The target is dephosphorylated heptaprenylglyceryl phosphate O-acetyltransferase.

Target sequence: MARRTDRYHVGTTNPLWHMYRTVSFFKVMWCFSIITIGRFSPSLRFKNAMYRTCLRMKIGDRTALALMVMPDTMFPERISIGSNTIIGFNTTILCHEYLTTEYRIGNVTIGSDVLIGANVTILPGVTIGDGAVIGAGSVVHRDILPNERVSSQPLRRHEM

Starting minibinder sequence: SEEAKEAAIEELEIMADMHMDPAEQFAKQAPKNKKKIAELAEKSEDGPGDDDEMVEAGLQAFEKVMKDMIKMNTKFGKEYREAAKELKNQ

Computed backbone of the complex, before any changes:
Amino acid sequence: MARRTDRYHVGTTNPLWHMYRTVSFFKVMWCFSIITIGRFSPSLRFKNAMYRTCLRMKIGDRTALALMVMPDTMFPERISIGSNTIIGFNTTILCHEYLTTEYRIGNVTIGSDVLIGANVTILPGVTIGDGAVIGAGSVVHRDILPNERVSSQPLRRHEM
Amino acid sequence: SEEAKEAAIEELEIMADMHMDPAEQFAKQAPKNKKKIAELAEKSEDGPGDDDEMVEAGLQAFEKVMKDMIKMNTKFGKEYREAAKELKNQ
């Protein structure tokens, strides 16, 4: 139900000014460089191999990350994706949230045979069950049950 | 003050190491990582989705990015070291 995150309260200055207390500069530069290469790579085989090797992401066989997919730049090793899953164009997977008075770190677990649409935002600390379908443009802020089909906002017809 | 000068020198040396250490690590690890990426992509547990030319283009982009990151961090690290050296000599 609630997202599973570790929460850290900070003083009067927001935590982005102290981000290198939670992650090393080297790791951020490394992760960002690798993700930049991967976001623009049309090669699914290369991208998966690079992310498994360089970011220690857990990615199951036959999982496809579309162009512009953005794994977490600080903690990509906290992402686990099953087999034969599709992550749609420009979807973002977050394992951290830096807020004005606290920061949060959590894992993201995505099952097998999941379809995640384009431009989805996945927040830290959620589990998306096997076979789930996430509509394009959705924000995933809770666990999604196996085979559950969700979207954040359906089309509205404006008449008058 | 001499204490303030010594603190400034230490800060500059810390900043230099923040850049030189990654430069050294990228130089050591990039060839190993490139080889491992190539091996995993060739053995392809993901199926035959791409051709080998696309994988090779990815490996070339990886190598270029690593070279650029090494060059950039080496440049900044040397600049911080030179600044610390100059301050020591005042």

All structures and outcomes described here are computed predictions, and none has been measured.

What does D21F/D50E do to the starting binder? The mutant is a better predicted binder and becomes the running best. The binder's Asp21 has no lasting partner, whereas Phe21 reaches from the first helix to the target's Phe26. In the binder's loop, Glu50 keeps the hydrogen bonds of Asp50 to target Ser43 and the backbone of Leu44 and Arg45. The new aromatic contact may explain the gain, though neither change is tested alone.

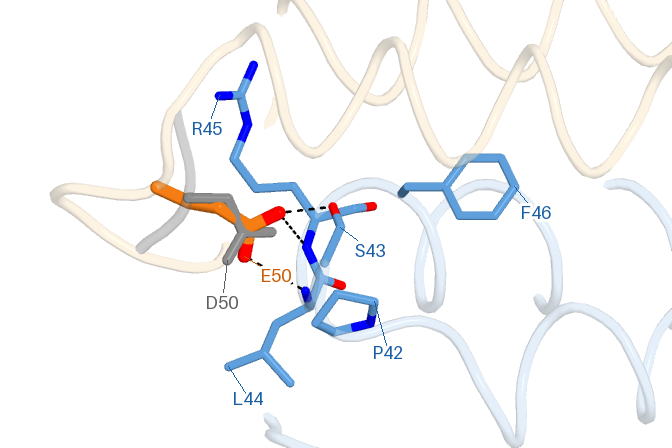
D50E beside target Ser43, Leu44 and Arg45, with the old side chain in gray, the new one in orange and target residues in blue. Here and below, any dashes link polar atoms that lie close in one sampled model; the text follows the consensus of the predictions, so the two can differ.

How does M18W/D46T/E50V fare? The modelled interaction gets far weaker, and the binder cannot be placed reliably. In the running best, Met18 lies against target Phe25, while Asp46 forms a salt bridge with target Arg52 and hydrogen bonds to Asn48 and the Arg62 backbone. Removing the carboxylates at both 46 and 50 plausibly unfastens the loop, although the bulky tryptophan could contribute.

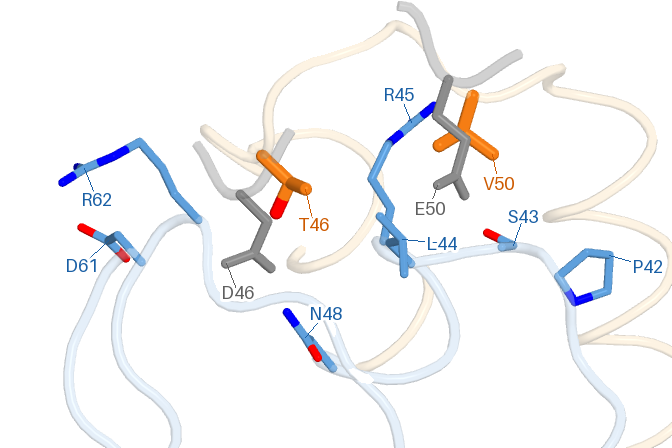
D46T and E50V with target Ser43, Arg45, Asn48 and Arg62.

What about Q29L alone, in the first helix? This change is computed to be favorable and is carried forward. The binder's Gln29 touches only target Trp30, but Leu29 meets both Trp30 and the target's Phe26. A nonpolar side chain probably fits these two rings better than an amide does.

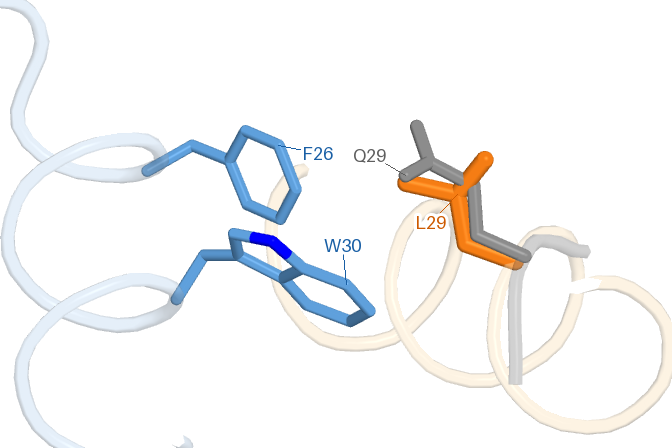
Q29L with the target's Phe26 and Trp30.

Does F26L/V55Q help or hurt? It gives a much poorer predicted binder with no dependable placement. Beforehand, the binder's Phe26 spans target Phe26, Met29, Trp30 and Ser33, and its Val55, in the second helix, rests on target Arg45. Leucine may be too small to replace the ring, and glutamine too polar to replace valine.

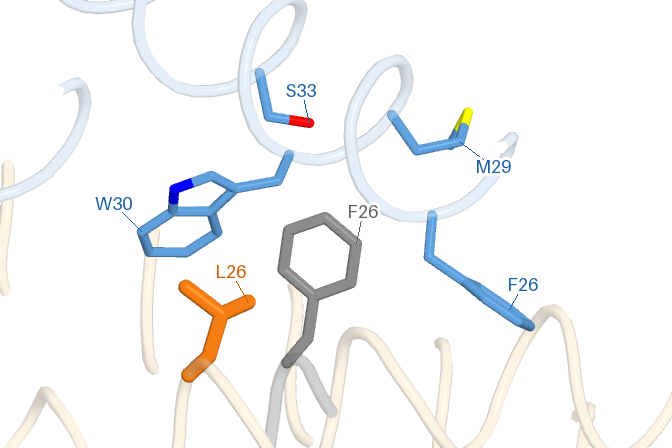
The binder's F26L among target Phe26, Met29, Trp30 and Ser33.

What follows from E50D/N73L? Predicted binding is about the same, so the running best stays. Here the binder's Asp50 only grazes target Arg45, without the hydrogen bonds of Glu50, and binder position 73 trades target Met29 for Phe25. The contacts do not make clear why the loss at the loop costs nothing overall.

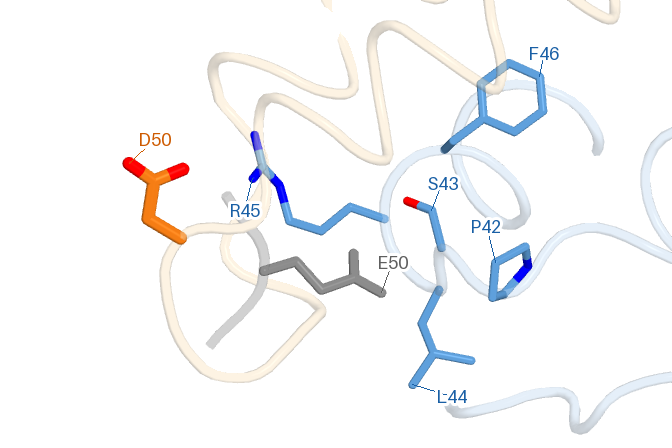
E50D beside the target stretch from Pro42 to Phe46.

Where does M18L/N33L/G47E lead? The combination is computed to be strongly unfavorable. Binder Leu18 loses target Phe25, and Leu33 keeps target Trp30 but gives up Thr53 and Cys54. Binder position 47 still only skims target Arg45. The binder's Phe21 and Leu29 also leave target Phe26, suggesting that the first helix sits less snugly as a whole.

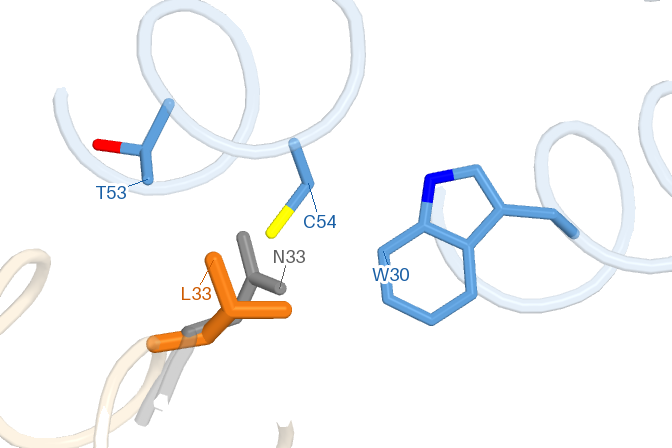
N33L with target Trp30, Thr53 and Cys54.

What is the effect of I37V/D46H? The modelled interaction is essentially unchanged. The binder's Ile37 nestles among target Phe46, Ala49, Met50, Thr53 and Cys54, and the smaller valine retains all but Cys54. Binder His46 leans on target Arg45 in place of the aspartate's salt bridge and hydrogen bonds, so those bonds appear dispensable here.

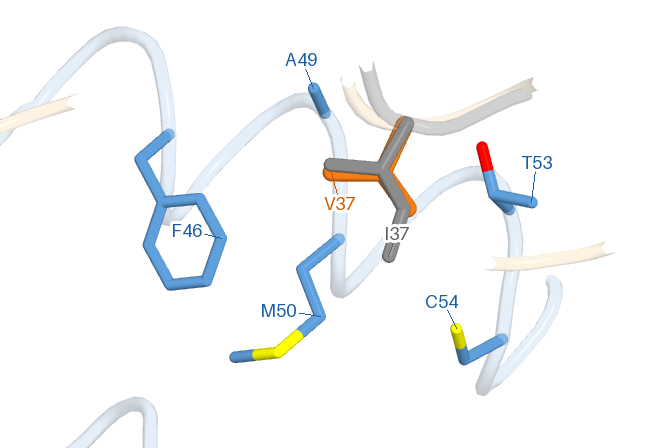
I37V among target Phe46, Ala49, Met50, Thr53 and Cys54.

How does A41D/M54T/L59F compare? It is neither a better nor a poorer predicted binder. Binder position 41 swaps a backbone hydrogen bond to target Arg45 for a salt bridge, while binder Asp52 loses its own bridge to that arginine, perhaps an even trade. In the second helix, Thr54 still meets target Pro42 and Ser43, and Phe59 still meets target Phe46.

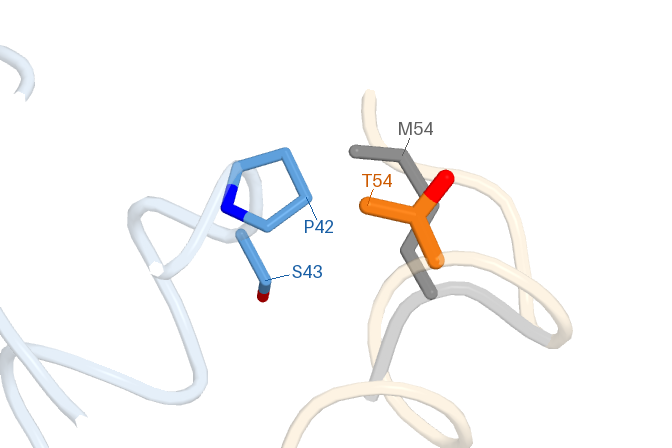
M54T next to target Pro42 and Ser43.

What happens with I37M/G47Y/A61G? The modelled interaction gets weaker. Binder Met37 loses target Cys54, but so does valine without an overall penalty. Binder Tyr47 hardly reaches target Arg45, and Gly61 gives up a faint contact with the target's Ile37. The contacts explain little; glycine may loosen the second helix, or tyrosine may strain the loop.

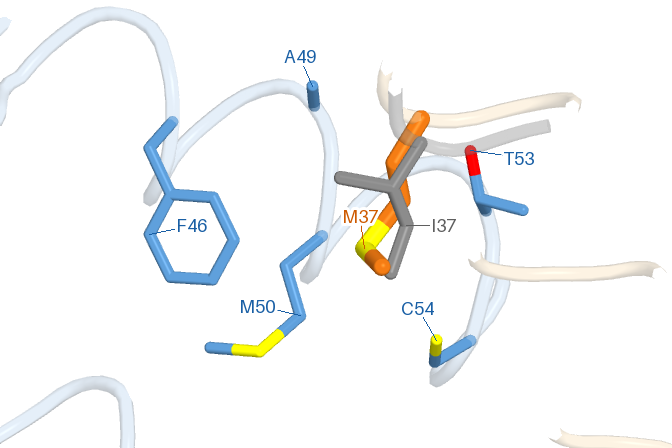
I37M with target Phe46, Ala49, Met50, Thr53 and Cys54.

And N33L/K43E/E50D? This mutant is a poorer predicted binder. The binder's Asp50 preserves the loop's hydrogen bonds, and position 43 has no stable contact before or after. Its Leu33, however, loses target Thr53, and Leu29 comes away from target Phe26 and Trp30. Both mutants containing N33L disturb this aromatic patch, which casts suspicion on that change without isolating it.

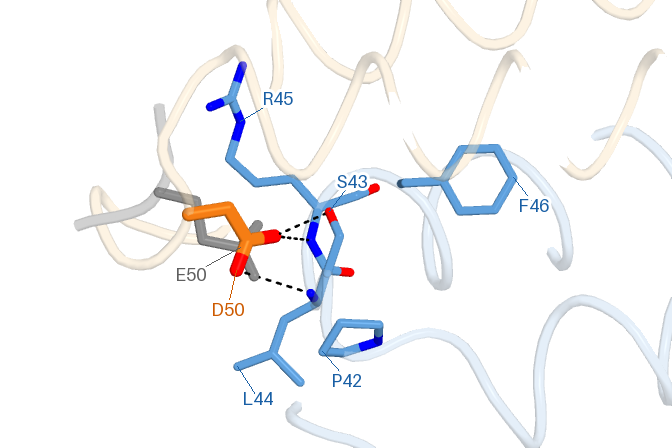
E50D with target Ser43, Leu44 and Arg45.

What does K36H/V55W bring? Its computed effect is roughly neutral. Binder Trp55 adds target Phe46 to the Arg45 contact that valine makes, and binder Glu45 gains a salt bridge to target Arg62. Meanwhile, the binder's His36 draws back from target Thr53 and its Asp52 loses the bridge to target Arg45, so gains and losses may cancel.

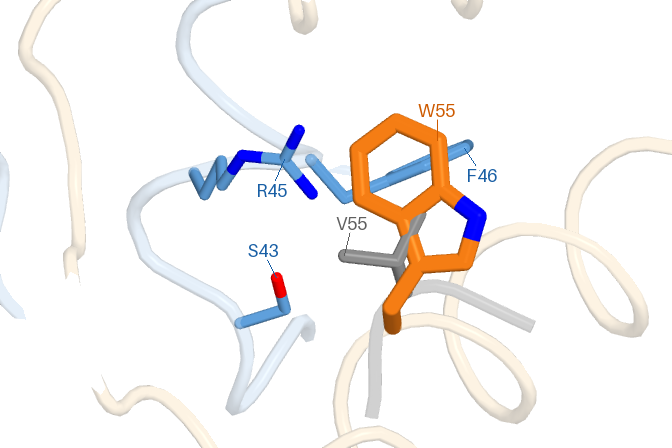
V55W near target Ser43, Arg45 and Phe46.

How does the binder respond to L40F/E50I/D52T? Predicted binding becomes far weaker, and the bound arrangement is uncertain. Isoleucine cannot make the side-chain hydrogen bonds of binder Glu50, and threonine lacks the charge that pairs binder Asp52 with target Arg45. Phenylalanine might also crowd target Ala49, which binder Leu40 touches. Any of these could contribute.

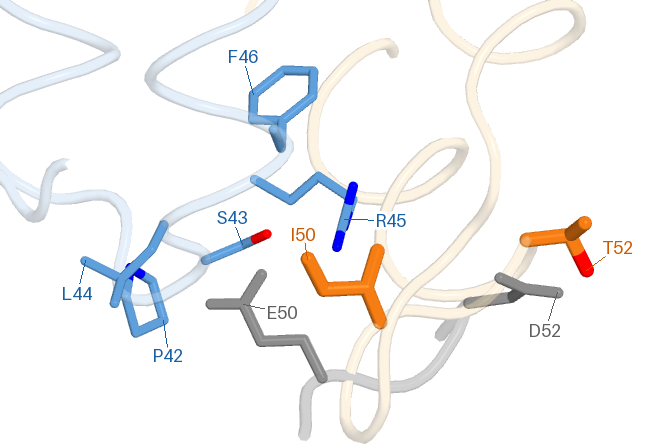
E50I and D52T beside the target stretch from Pro42 to Phe46.

What comes of I37K/D46N/E50L? These changes are computed to be highly unfavorable, leaving no trustworthy model of the complex. Binder Lys37 would bring a charge to the largely nonpolar patch around target Phe46 and Met50, while loop positions 46 and 50 lose theirs. Every mutant with a nonpolar residue at 50 fares very badly, though always alongside other changes.

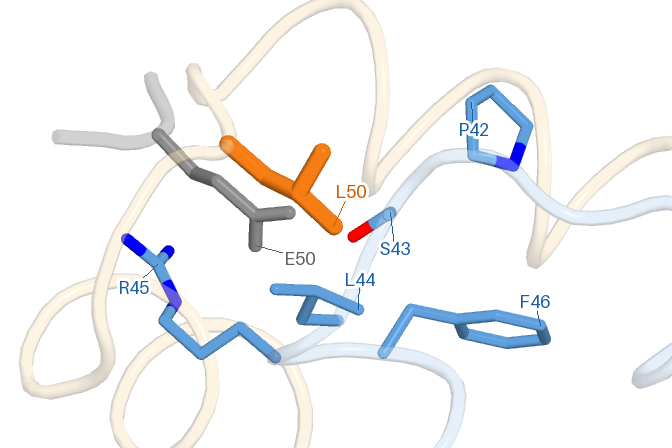
E50L, with the mutant overlaid on the earlier design's pose, near target Ser43, Leu44 and Arg45.

What does L40A do by itself? The modelled interaction holds about level, and the change is not kept. Binder Ala40 still touches target Ala49, so leucine's extra bulk seems unnecessary. Some contacts elsewhere lapse without evident cost, including that of binder Ile37 with target Thr53.

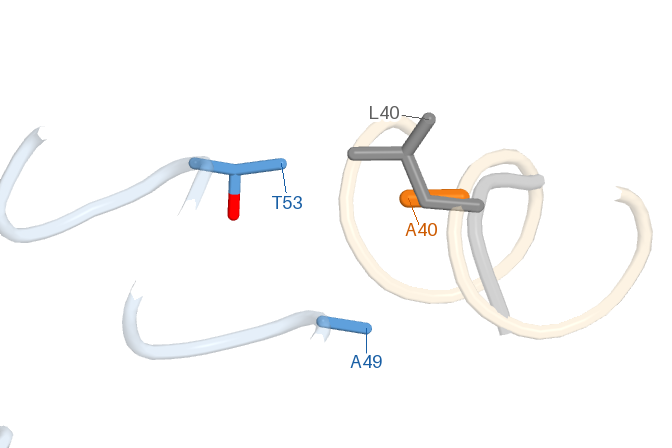
L40A with target Ala49 and Thr53.

How does E45D/D46E/A61S turn out? It makes a comparable predicted binder. Binder Glu46 keeps the salt bridge to target Arg52 and the bond to the Arg62 backbone, but loses Asn48 and remains near the like charge of Asp61. Binder positions 45 and 61 have little contact before or after, which may be why they tolerate change.

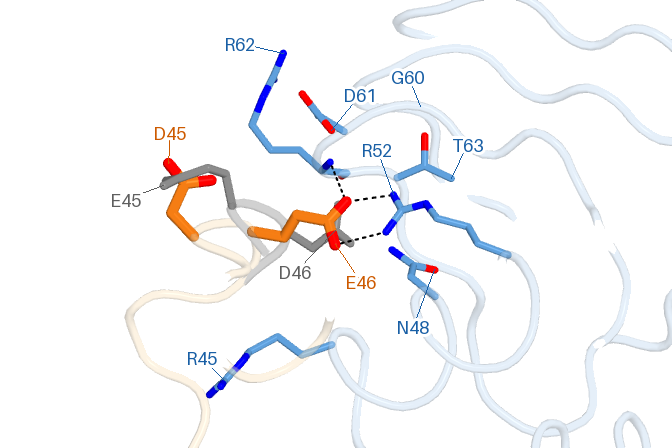
D46E and E45D with target Asn48, Arg52, Asp61 and Arg62.

Is F21V/Q25W/F62V a gain or a loss? The mutant is a far poorer predicted binder, and its position on the target is unresolved. In the running best, Phe21 and Gln25 both meet target Phe26, while Phe62 covers the target's Ile34, Ile37 and Cys54. Shrinking two rings to valine probably strips packing from both helices, and tryptophan may not fit.

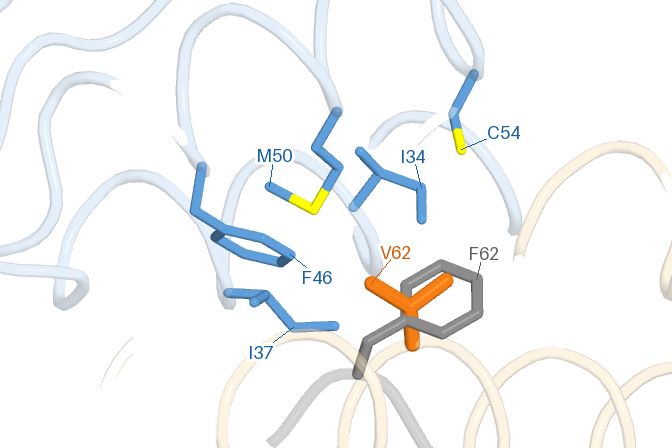
F62V among the target's Ile34, Ile37, Phe46, Met50 and Cys54.

What results from L29K/E50D? Computed binding hardly moves. Like leucine, binder Lys29 contacts target Phe26 and Trp30, presumably through its hydrocarbon stem, so reaching both rings may matter more than being wholly nonpolar. Binder Asp50 reproduces the hydrogen bonds of Glu50.

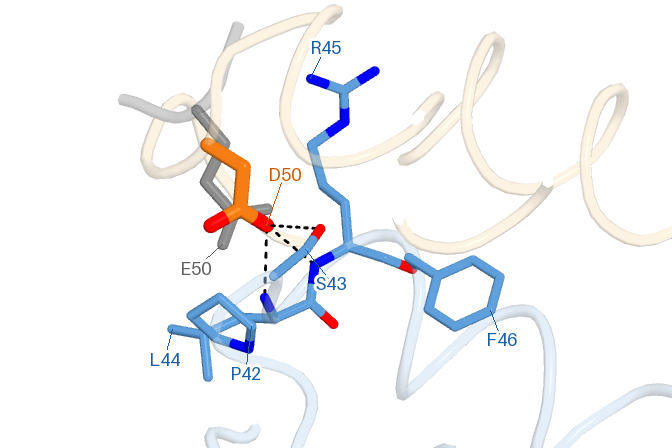
E50D alongside target Ser43, Leu44 and Arg45.

What about P22S/L40A/E50D? The modelled interaction gets stronger, and this mutant becomes the running best. Binder Ser22 retains target Phe25 but loses proline's contacts with target Phe26 and Met29. Binder Ala40 still meets target Ala49, and Asp50 keeps the loop's hydrogen bonds. These contacts do not explain the gain. Removing a proline may relax the first helix, and L40A alone is neutral, but P22S is never tested separately.

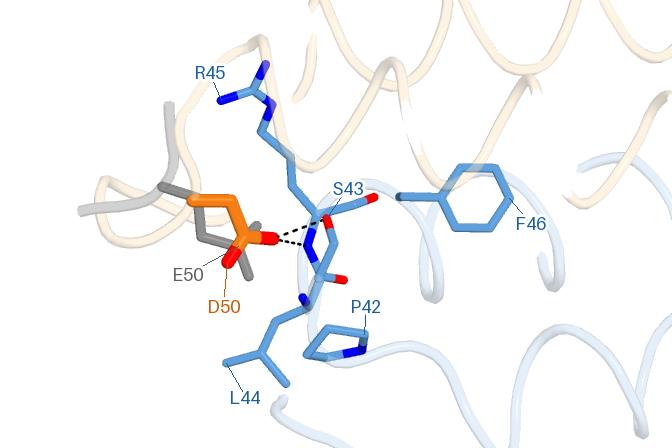
E50D with the target residues from Pro42 to Phe46.

This mutant is the best overall and a far better predicted binder than the start, with a confidently modelled interface. It carries D21F/P22S/Q29L/L40A, and position 50 is aspartate again.

Final sequence: SEEAKEAAIEELEIMADMHMFSAEQFAKLAPKNKKKIAEAAEKSEDGPGDDDEMVEAGLQAFEKVMKDMIKMNTKFGKEYREAAKELKNQ

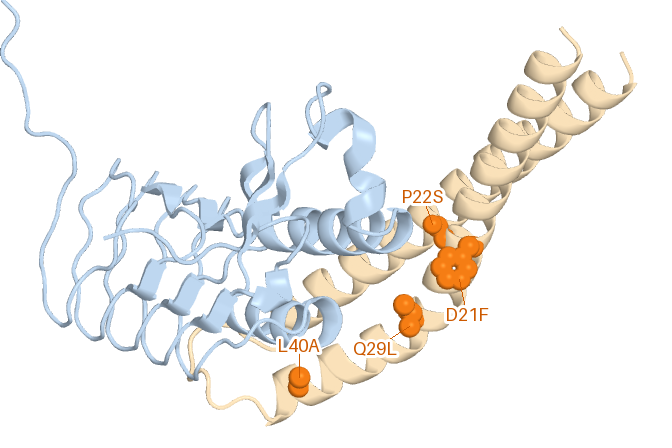
The final complex, with the target in pale blue, the binder in pale orange and side chains that differ from the start as orange spheres.

The predictions favor a binder that covers the target's nonpolar helical surface and holds the region around Arg45 with an acidic loop. On the binder's first helix, this means aromatic rings at 21 and 26 and a leucine or similar hydrocarbon reach at 29, gathered around target Phe26 and Trp30. Asparagine appears to suit binder position 33, and isoleucine or valine suits 37, facing target Phe46 and Met50. Small residues suffice at 22 and 40. On the second helix, the best design keeps Phe62 against target Ile34 and Ile37.

In the binder's loop, the predictions favor aspartate or glutamate at 50, bonded to target Ser43 and the backbone of Leu44 and Arg45, while position 46 is more forgiving. They argue against a nonpolar residue at 50, smaller side chains at 21, 26 or 62, leucine at 33 and a charge at 37, although each warning rests on mutants with several changes at once.